Target, a luciferase family protein from Nonomuraea: MASPQSASLERRASSLGQAVRHLQSWPSLTLIPTAAGAVFTSDGHEIVRLTGRSTARLHLTGPVIERLENALNACTHLDPESERGWVAISVETPLDLELFLALVSVAIKANDR

Starting binder, a 120-residue nanobody (VHH): QVQLVESGGGLVQAGGSLRLSCAASGSISSISIMGWYRQAPGKQREVVATSIKEIGDVYADSVKGRFTISRDNDKNTVDLQMNNLKPEDTADYYCRANVETSRRTSETYWGQGTQVTVSS

A model of the two together, with the target as the first chain:
Amino acid sequence: MASPQSASLERRASSLGQAVRHLQSWPSLTLIPTAAGAVFTSDGHEIVRLTGRSTARLHLTGPVIERLENALNACTHLDPESERGWVAISVETPLDLELFLALVSVAIKANDR
Amino acid sequence: QVQLVESGGGLVQAGGSLRLSCAASGSISSISIMGWYRQAPGKQREVVATSIKEIGDVYADSVKGRFTISRDNDKNTVDLQMNNLKPEDTADYYCRANVETSRRTSETYWGQGTQVTVSS
């Protein structure tokens, strides 16, 4: 079966790019350029680090990671980070996009203490 | 391995415009992030704008609405259109590129800088 490769040559935002557009409309988040790329902050707390085209880093915090360990382990494209409280997440599909947005909401609340 | 060459700096009156250009050359497979930094005399270097491939462009608050970053992924170039220039935009402007080497690592490359002077 031939795929629609000709349509895929059109410039389309990646799934992470679409997620970033959603996040830019969230009043609690501010997008700031950084040396490594960009970061979304909430009340001065870094929430999402953007350092590549398909992978983002998310500040879930230690307690949230512990509480959600089984659910996070079941997710594809999630990797632990050496920096405590952070996870890397690949956002490549529409389902990844939906999961990512949900996790950003969790991260905002976790950092709002 | 990768070299960045900036051009387009110079002297301009307040309210004027300049376009900076940065071209990457050398042994590169893909550059995911390109952007511009600046450093004014006696001040710390700051990020002006960053273009992240397939994600978007991000600007410092001080330049939003006046500066536009544009990227050509086929030529590995990034330009900075600077409009309505102000004396506080006077600085050395540096191009930067980040190349992802793995999911968690990248290499950073810097240009030599191009000077922009905005006279009142």
């Amino acid at each position: 079966m031939a795929s629609p490769q000709s349509a895929s040559l059109e410039r389309r935002a990646s799934s992470l790019g679409q997620a970033v557009r959603h996040l830019q409309s969230w009043p609690s988040l501010t997008l700031i350029p950084t040396a490594a790329g960009a970061v979304f902050t909430s009340d001065g707390h870094e929430i999402v680090r953007l350092t590549g085209r398909s992978t983002a880093r998310l500040h879930l915090t230690g307690p949230v990671i512990e509480r959600l360990e089984n659910a996070l382990n079941a997710c594809t494209h999630l990797d632990p980070e050496s920096e405590r409280g952070w996870v890397a997440i690949s956002v490549e599909t529409p389902l990844d996009l939906e999961l990512f947005l949900a996790l950003v909401s969790v991260a905002i609340k976790a950092n709002d203490r | 391995q990768v070299q960045l060459v900036e051009s387009g700096g110079g002297l301009v009156q307040a309210g004027g415009s300049l376009r900076l250009s940065c071209a990457a050359s050398g042994s590169i497979s893909s550059i995911s992030i390109m952007g511009w930094y600046r450093q004014a005399p006696g001040k710390q270097r700051e990020v002006v704008a960053t273009s992240i491939k397939e994600i978007g462009d991000v600007y410092a608050d001080s330049v939003k609405g006046r500066f536009t970053i544009s990227r050509d992924n086929d030529k590995n170039t990034v330009d900075l259109q600077m409009n309505n220039l102000k004396p506080e935009d006077t600085a050395d402007y540096y191009c930067r590129a980040n190349v992802e080497t793995s999911r968690r690592t990248s290499e950073t490359y810097w240009g030599q800088g191009t000077q922009v002077t905005v006279s009142s």

The site centred on the target's T34–G37 loop and the strand residues flanking it, L31, I32, P33 and A38. It extended to a second loop carrying T51 and R53, and to L16 and V20 on a helix. The nanobody's framework Y37 and CDR3 R96 both hydrogen-bonded to the backbone of target A35, while CDR2 lay against the strands, both loops and the helix.

Numbering is sequential along each chain rather than by an antibody scheme, and residues belong to the binder unless marked as the target's. All structures and binding effects here, however believable, were computed rather than measured. Each step was compared with the template, the best design up to that point.

Step 1 combined E54Q and I55Y in CDR2 and was predicted to weaken binding. E54 had formed a salt bridge with target R53, and I55 had rested against target L16, V20 and R53. The variant could not be placed reliably on the target. Losing the charge pair or crowding the helix with an aromatic ring could each account for that.

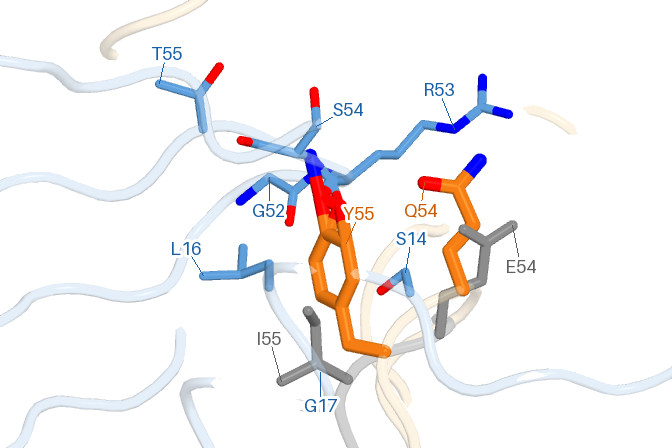
E54Q and I55Y near target S14, L16, G17 and R53, with old side chains in gray, new ones in orange and target residues in blue. The close-ups each come from a single predicted structure, whose polar contacts are dashed; the text goes by what most predictions agree on, which may be fewer bonds.

Step 2 made I33R in CDR1, Y59F in CDR2 and R104Y in CDR3, and the result was inferior by the score. I33 had packed against target T51, whereas Y59 only grazed target P33 and R104 only grazed target D79 and P80. No dependable binding mode emerged. A long, charged side chain at the packed position 33 was a plausible cause, though it was not isolated here.

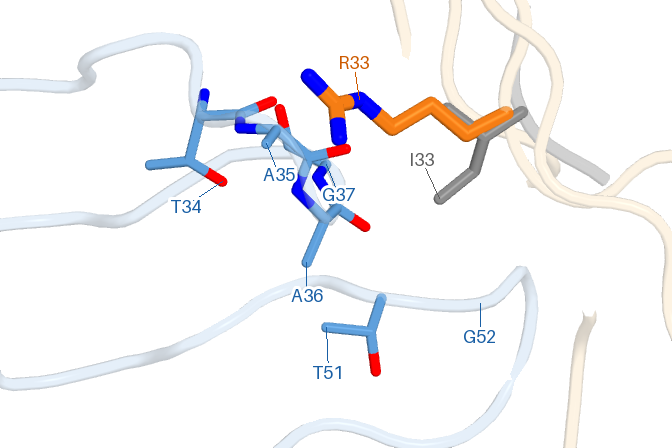
I33R, laid onto the template's pose, with target T34–G37, T51 and G52.

Step 3, G56A in CDR2, was predicted to be helpful. The glycine had made no consistent contact, and the new methyl group just reached target V20. Elsewhere, framework V47 lost its packing against target T34. So light a new contact hardly explains the gain, and alanine may instead have steadied the loop by restricting its backbone. G56A entered the template.

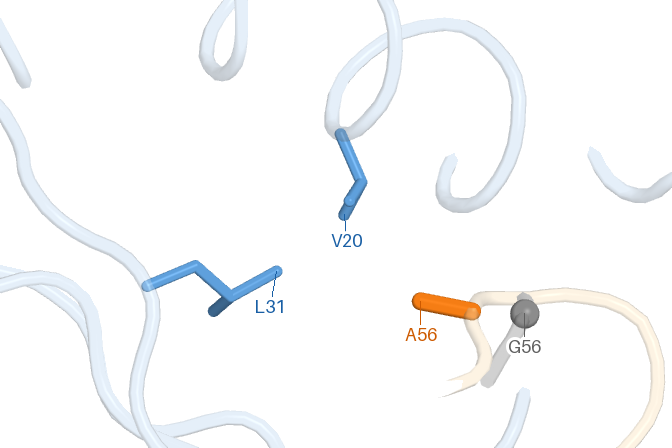
G56A beside target V20 and L31.

Step 4 paired I33V with A56S and was predicted to be harmless, scoring about level with the template. V33 kept the contact with target T51 and added target A36 and G37, while S56 brushed target Q24 and L31 as well as V20. V47 regained target T34, and I52 picked up target G52. The added contacts brought no clear benefit, so neither mutation was kept.

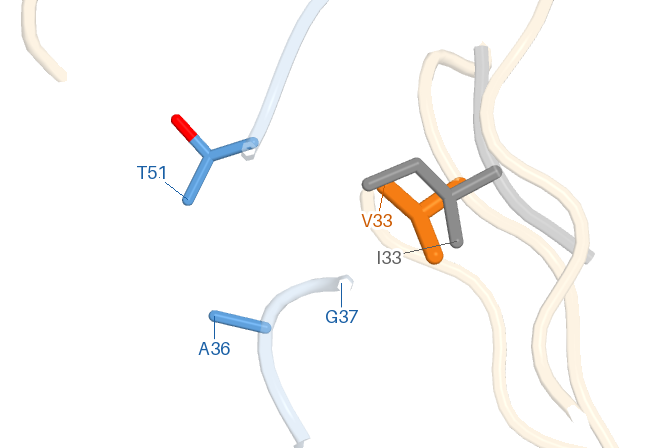
I33V with target A36, G37 and T51.

In step 5, the CDR2 mutations T50L and V58T were predicted to weaken binding greatly. T50 had sat against target G37, and V58 in a hydrophobic patch formed by target L31, I32, P33 and A38. The variant's placement was uncertain. Leucine may have been too bulky beside the loop, and threonine would have brought a hydroxyl into a nonpolar patch, but their effects could not be separated.

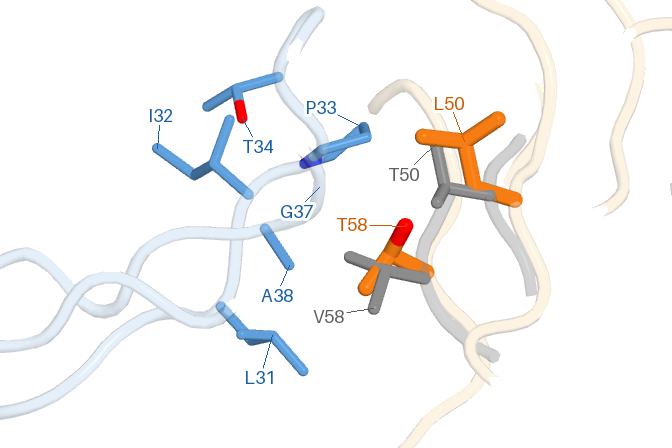
T50L and V58T with target L31–T34, G37 and A38.

Step 6 joined I33A to N98V and R103P in CDR3, and was far inferior by the score. In the template, I33 packed against target T51, N98 lightly touched target A35 and A36, and R103 skimmed target T55, R57, D79 and S90. With no trustworthy model of the new complex, both lost packing at position 33 and a proline distorting CDR3 remained possible causes.

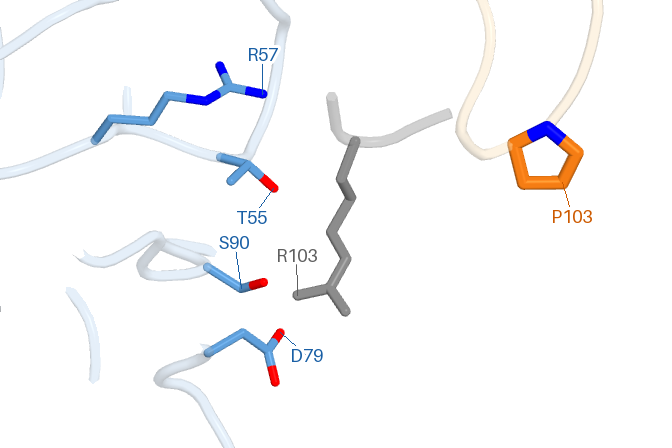
R103P, laid onto the template's pose, with target T55, R57, D79 and S90.

Step 7 tested I33K alone, which was predicted to be very harmful. Replacing the isoleucine that met target T51 was enough to leave the nanobody without a well-defined position. Together with the arginine and valine variants, this suggested that the space between the two target loops suited a compact nonpolar side chain and had little tolerance for a long, charged one.

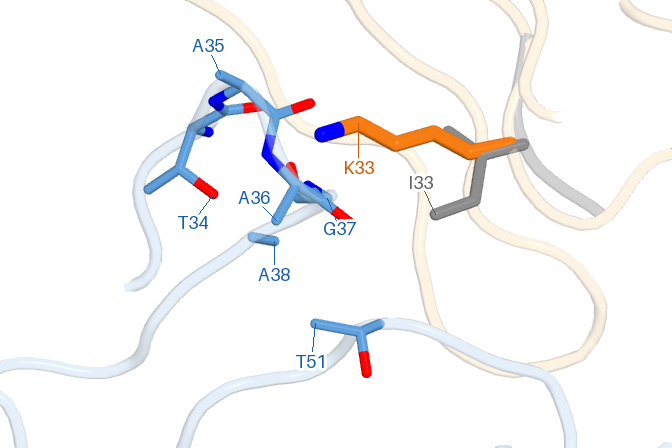
I33K, laid onto the template's pose, with target T34–A38 and T51.

Step 8, T50I on its own, was predicted to weaken binding sharply. T50 had lain against target G37, and the variant gave no reliable pose. Isoleucine keeps threonine's branching but replaces its hydroxyl with a larger, nonpolar group. Because glycine presents little besides backbone, a small polar partner probably suited this spot better.

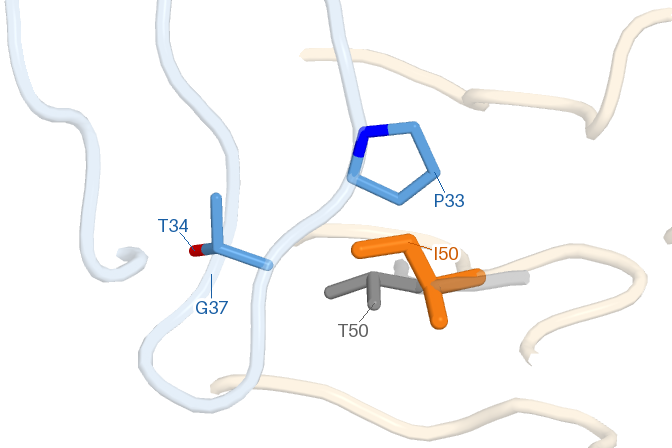
T50I beside target P33, T34 and G37.

Step 9 introduced N98S and R104S in CDR3, a pair that was far inferior by the score. N98 had only glancing contact with target A35 and A36, but in this template R104 formed a salt bridge with target E81 and a hydrogen bond to the backbone of target P80. Serine is uncharged and probably too short to replace those links. However, the complex was too uncertain to confirm this, and N98S may have contributed.

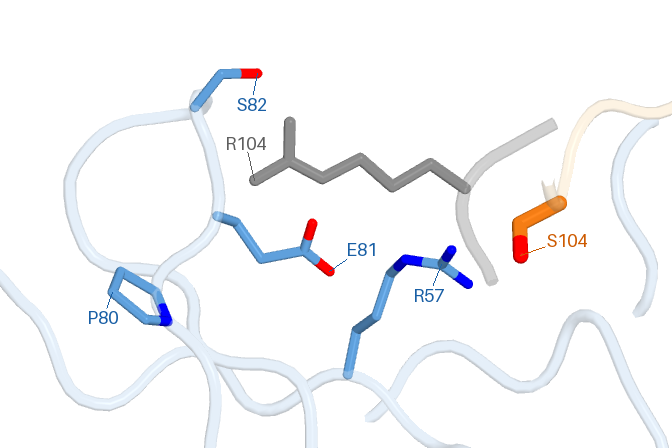
R104S, laid onto the template's pose, with target R57, P80, E81 and S82.

Step 10 brought together K53D, I55Y and R104L, and was predicted to be harmful. K53 had lain at the edge of target R53, so an acid there looked reasonable on charge alone. But tyrosine again replaced the isoleucine against target L16, V20 and R53, and leucine could not reproduce R104's polar links to target P80 and E81. The variant found no convincing pose, leaving the effect of K53D itself unknown.

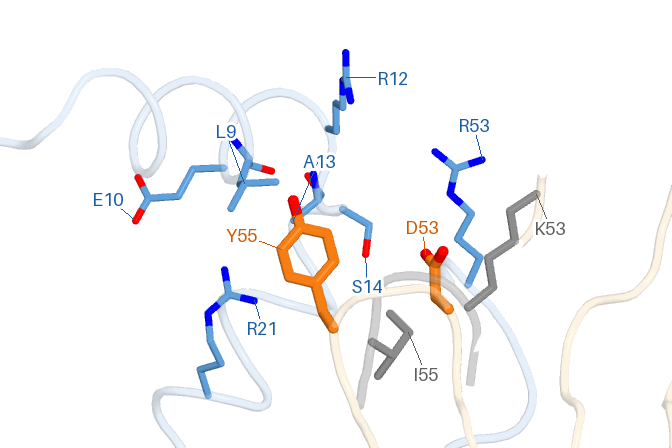
K53D and I55Y, laid onto the template's pose, with target residues including R12, S14, R21 and R53.

Step 11, I52F in CDR2 with R96G in CDR3, was inferior by the score. I52 had fitted against target G37 and L50, while R96 had both packed against target A35 and hydrogen-bonded to its backbone. The new contacts could not be established. Glycine removed a side chain that held the central loop, and phenylalanine may have overfilled the space at position 52.

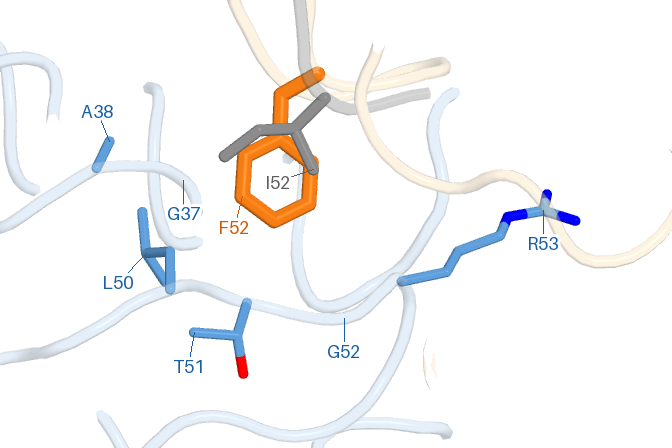
I52F with target G37, A38 and L50–R53.

In step 12, S29F and I33A in CDR1 were predicted to be very harmful. S29 had no lasting contact with the target, whereas I33 leaned on target T51. The variant did not settle into a credible pose. Alanine may have been too short to fill that space, although a bulky ring at position 29 could also have disturbed CDR1.

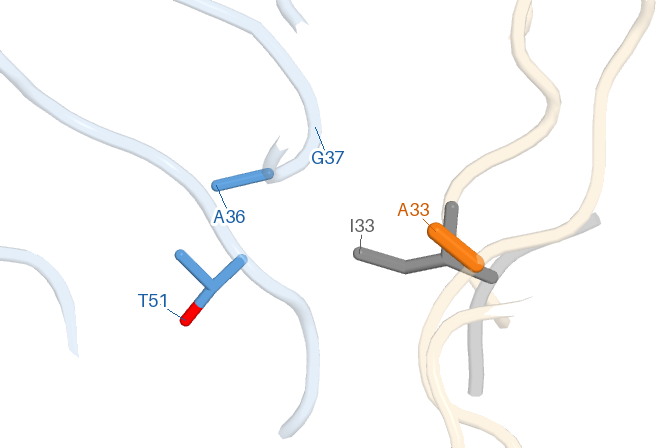
I33A with target A36, G37 and T51.

Step 13 combined I33A with T101I in CDR3 and was predicted to weaken binding markedly. T101 had not engaged the target consistently, and again the complex was poorly defined. All three designs containing I33A had now fared much worse, which pointed to lost packing against target T51, though the mutation was never tested alone.

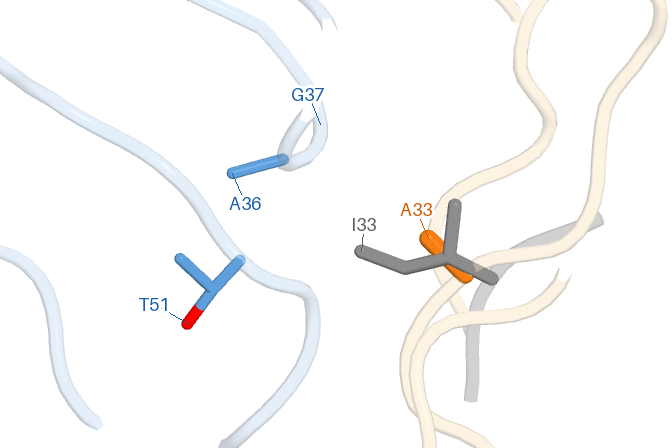
I33A shown next to target A36, G37 and T51.

Step 14 combined I55V with Y59L in CDR2 and was predicted to strengthen binding greatly. V55 kept the contacts with target L16, V20 and R53 and added target G17, while neighbouring E54 gained a backbone-to-backbone hydrogen bond with target S14. L59, like the tyrosine before it, only grazed target P33. A smaller side chain at 55 may have let CDR2 settle closer to the helix, which would also fit the poor showing of both I55Y designs. A contribution from Y59L could not be excluded, and both mutations joined the template.

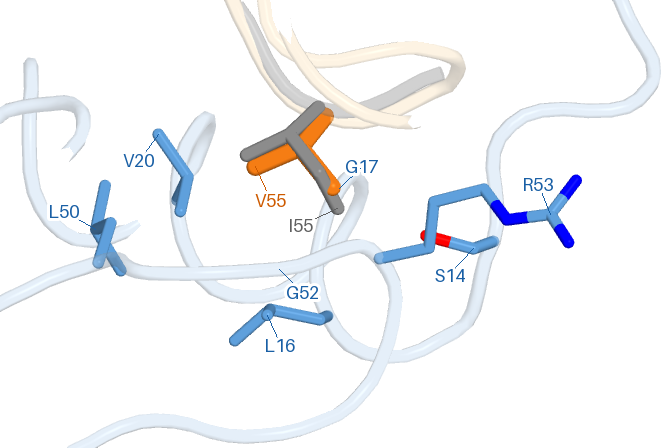
I55V with target S14, L16, G17, V20 and R53.

Step 15 applied T50I to the updated template and was far inferior by the score. Here T50 packed against target P33 and G37 and hydrogen-bonded to the latter's backbone. I50 packed against target G37 and A38 but made no such bond, and Y37 lost its packing against target A35. This supported the inference that the position needed a small side chain with a hydroxyl.

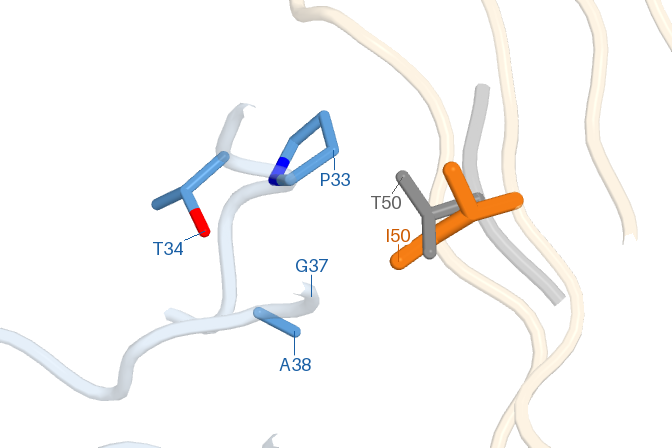
T50I with target P33, T34, G37 and A38.

Step 16 made S29A, I33V and T50S, which together were superior by the score. S50 kept the hydrogen bond to target G37 and the packing against target P33, although it no longer packed against the glycine. V33 retained target G37 but gave up target T51, and A29 still had no steady contact. Elsewhere, I52 gained target A38, N98 gained a hydrogen bond to the backbone of target A35, and K53 no longer sat close to the like charge of target R53. E54 lost its backbone-to-backbone bond with target S14. Smaller side chains may have let the central loop seat more closely, but no single mutation could be credited. All three were kept.

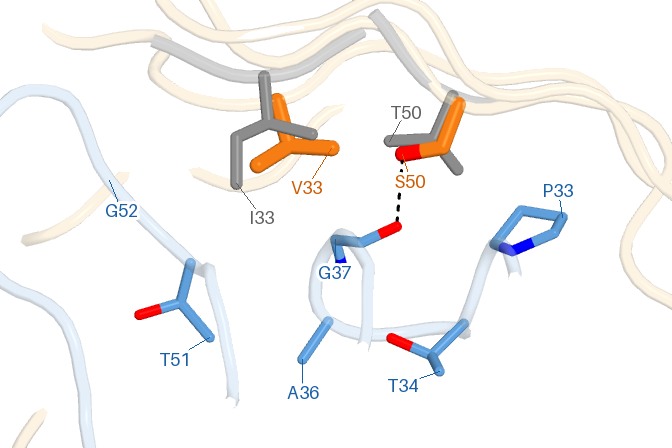
T50S and I33V with target P33, T34, A36, G37, T51 and G52.

The best design overall came from step 16 and carried S29A, I33V, T50S, I55V, G56A and Y59L. It was far superior to the start by the score, and its interface was predicted with confidence.

Final sequence: QVQLVESGGGLVQAGGSLRLSCAASGSIASISVMGWYRQAPGKQREVVASSIKEVADVLADSVKGRFTISRDNDKNTVDLQMNNLKPEDTADYYCRANVETSRRTSETYWGQGTQVTVSS

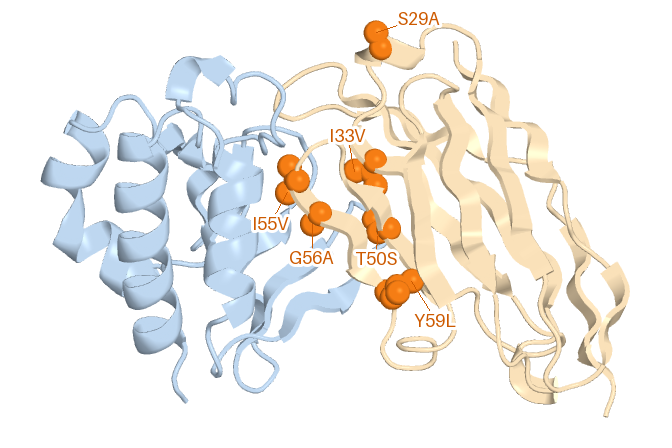
The whole final complex, with the target in pale blue, the binder in pale orange and the side chains that differ from the start as orange spheres.

The predictions favored a binder that held the backbone of the target's T34–G37 loop with hydrogen bonds and surrounded it with compact side chains. Y37, R96 and N98 bonded to target A35, and a small hydroxyl-bearing residue at 50, serine or threonine, bonded to target G37. Aliphatic packing came from valine or isoleucine at 33, V47 against target P33 and T34, I52 between the two loops, V58 on the strand patch and V55 against the helix. Alanine was preferred to glycine at 56. At the rim, E54 kept its salt bridge with target R53, and the backbones of E54 and R103 bonded to target S14 and R57 respectively.

The clearest changes to avoid were lysine at 33 and isoleucine at 50, each predicted to be very harmful alone. Evidence from combined mutations also argued against alanine or arginine at 33, leucine at 50, aromatic rings at 52 or 55, threonine at 58, and replacing E54, R96, N98 or R104. Overall, the predictions favored changes of about one methyl group at the contact positions, with the polar groups facing the central loop left in place.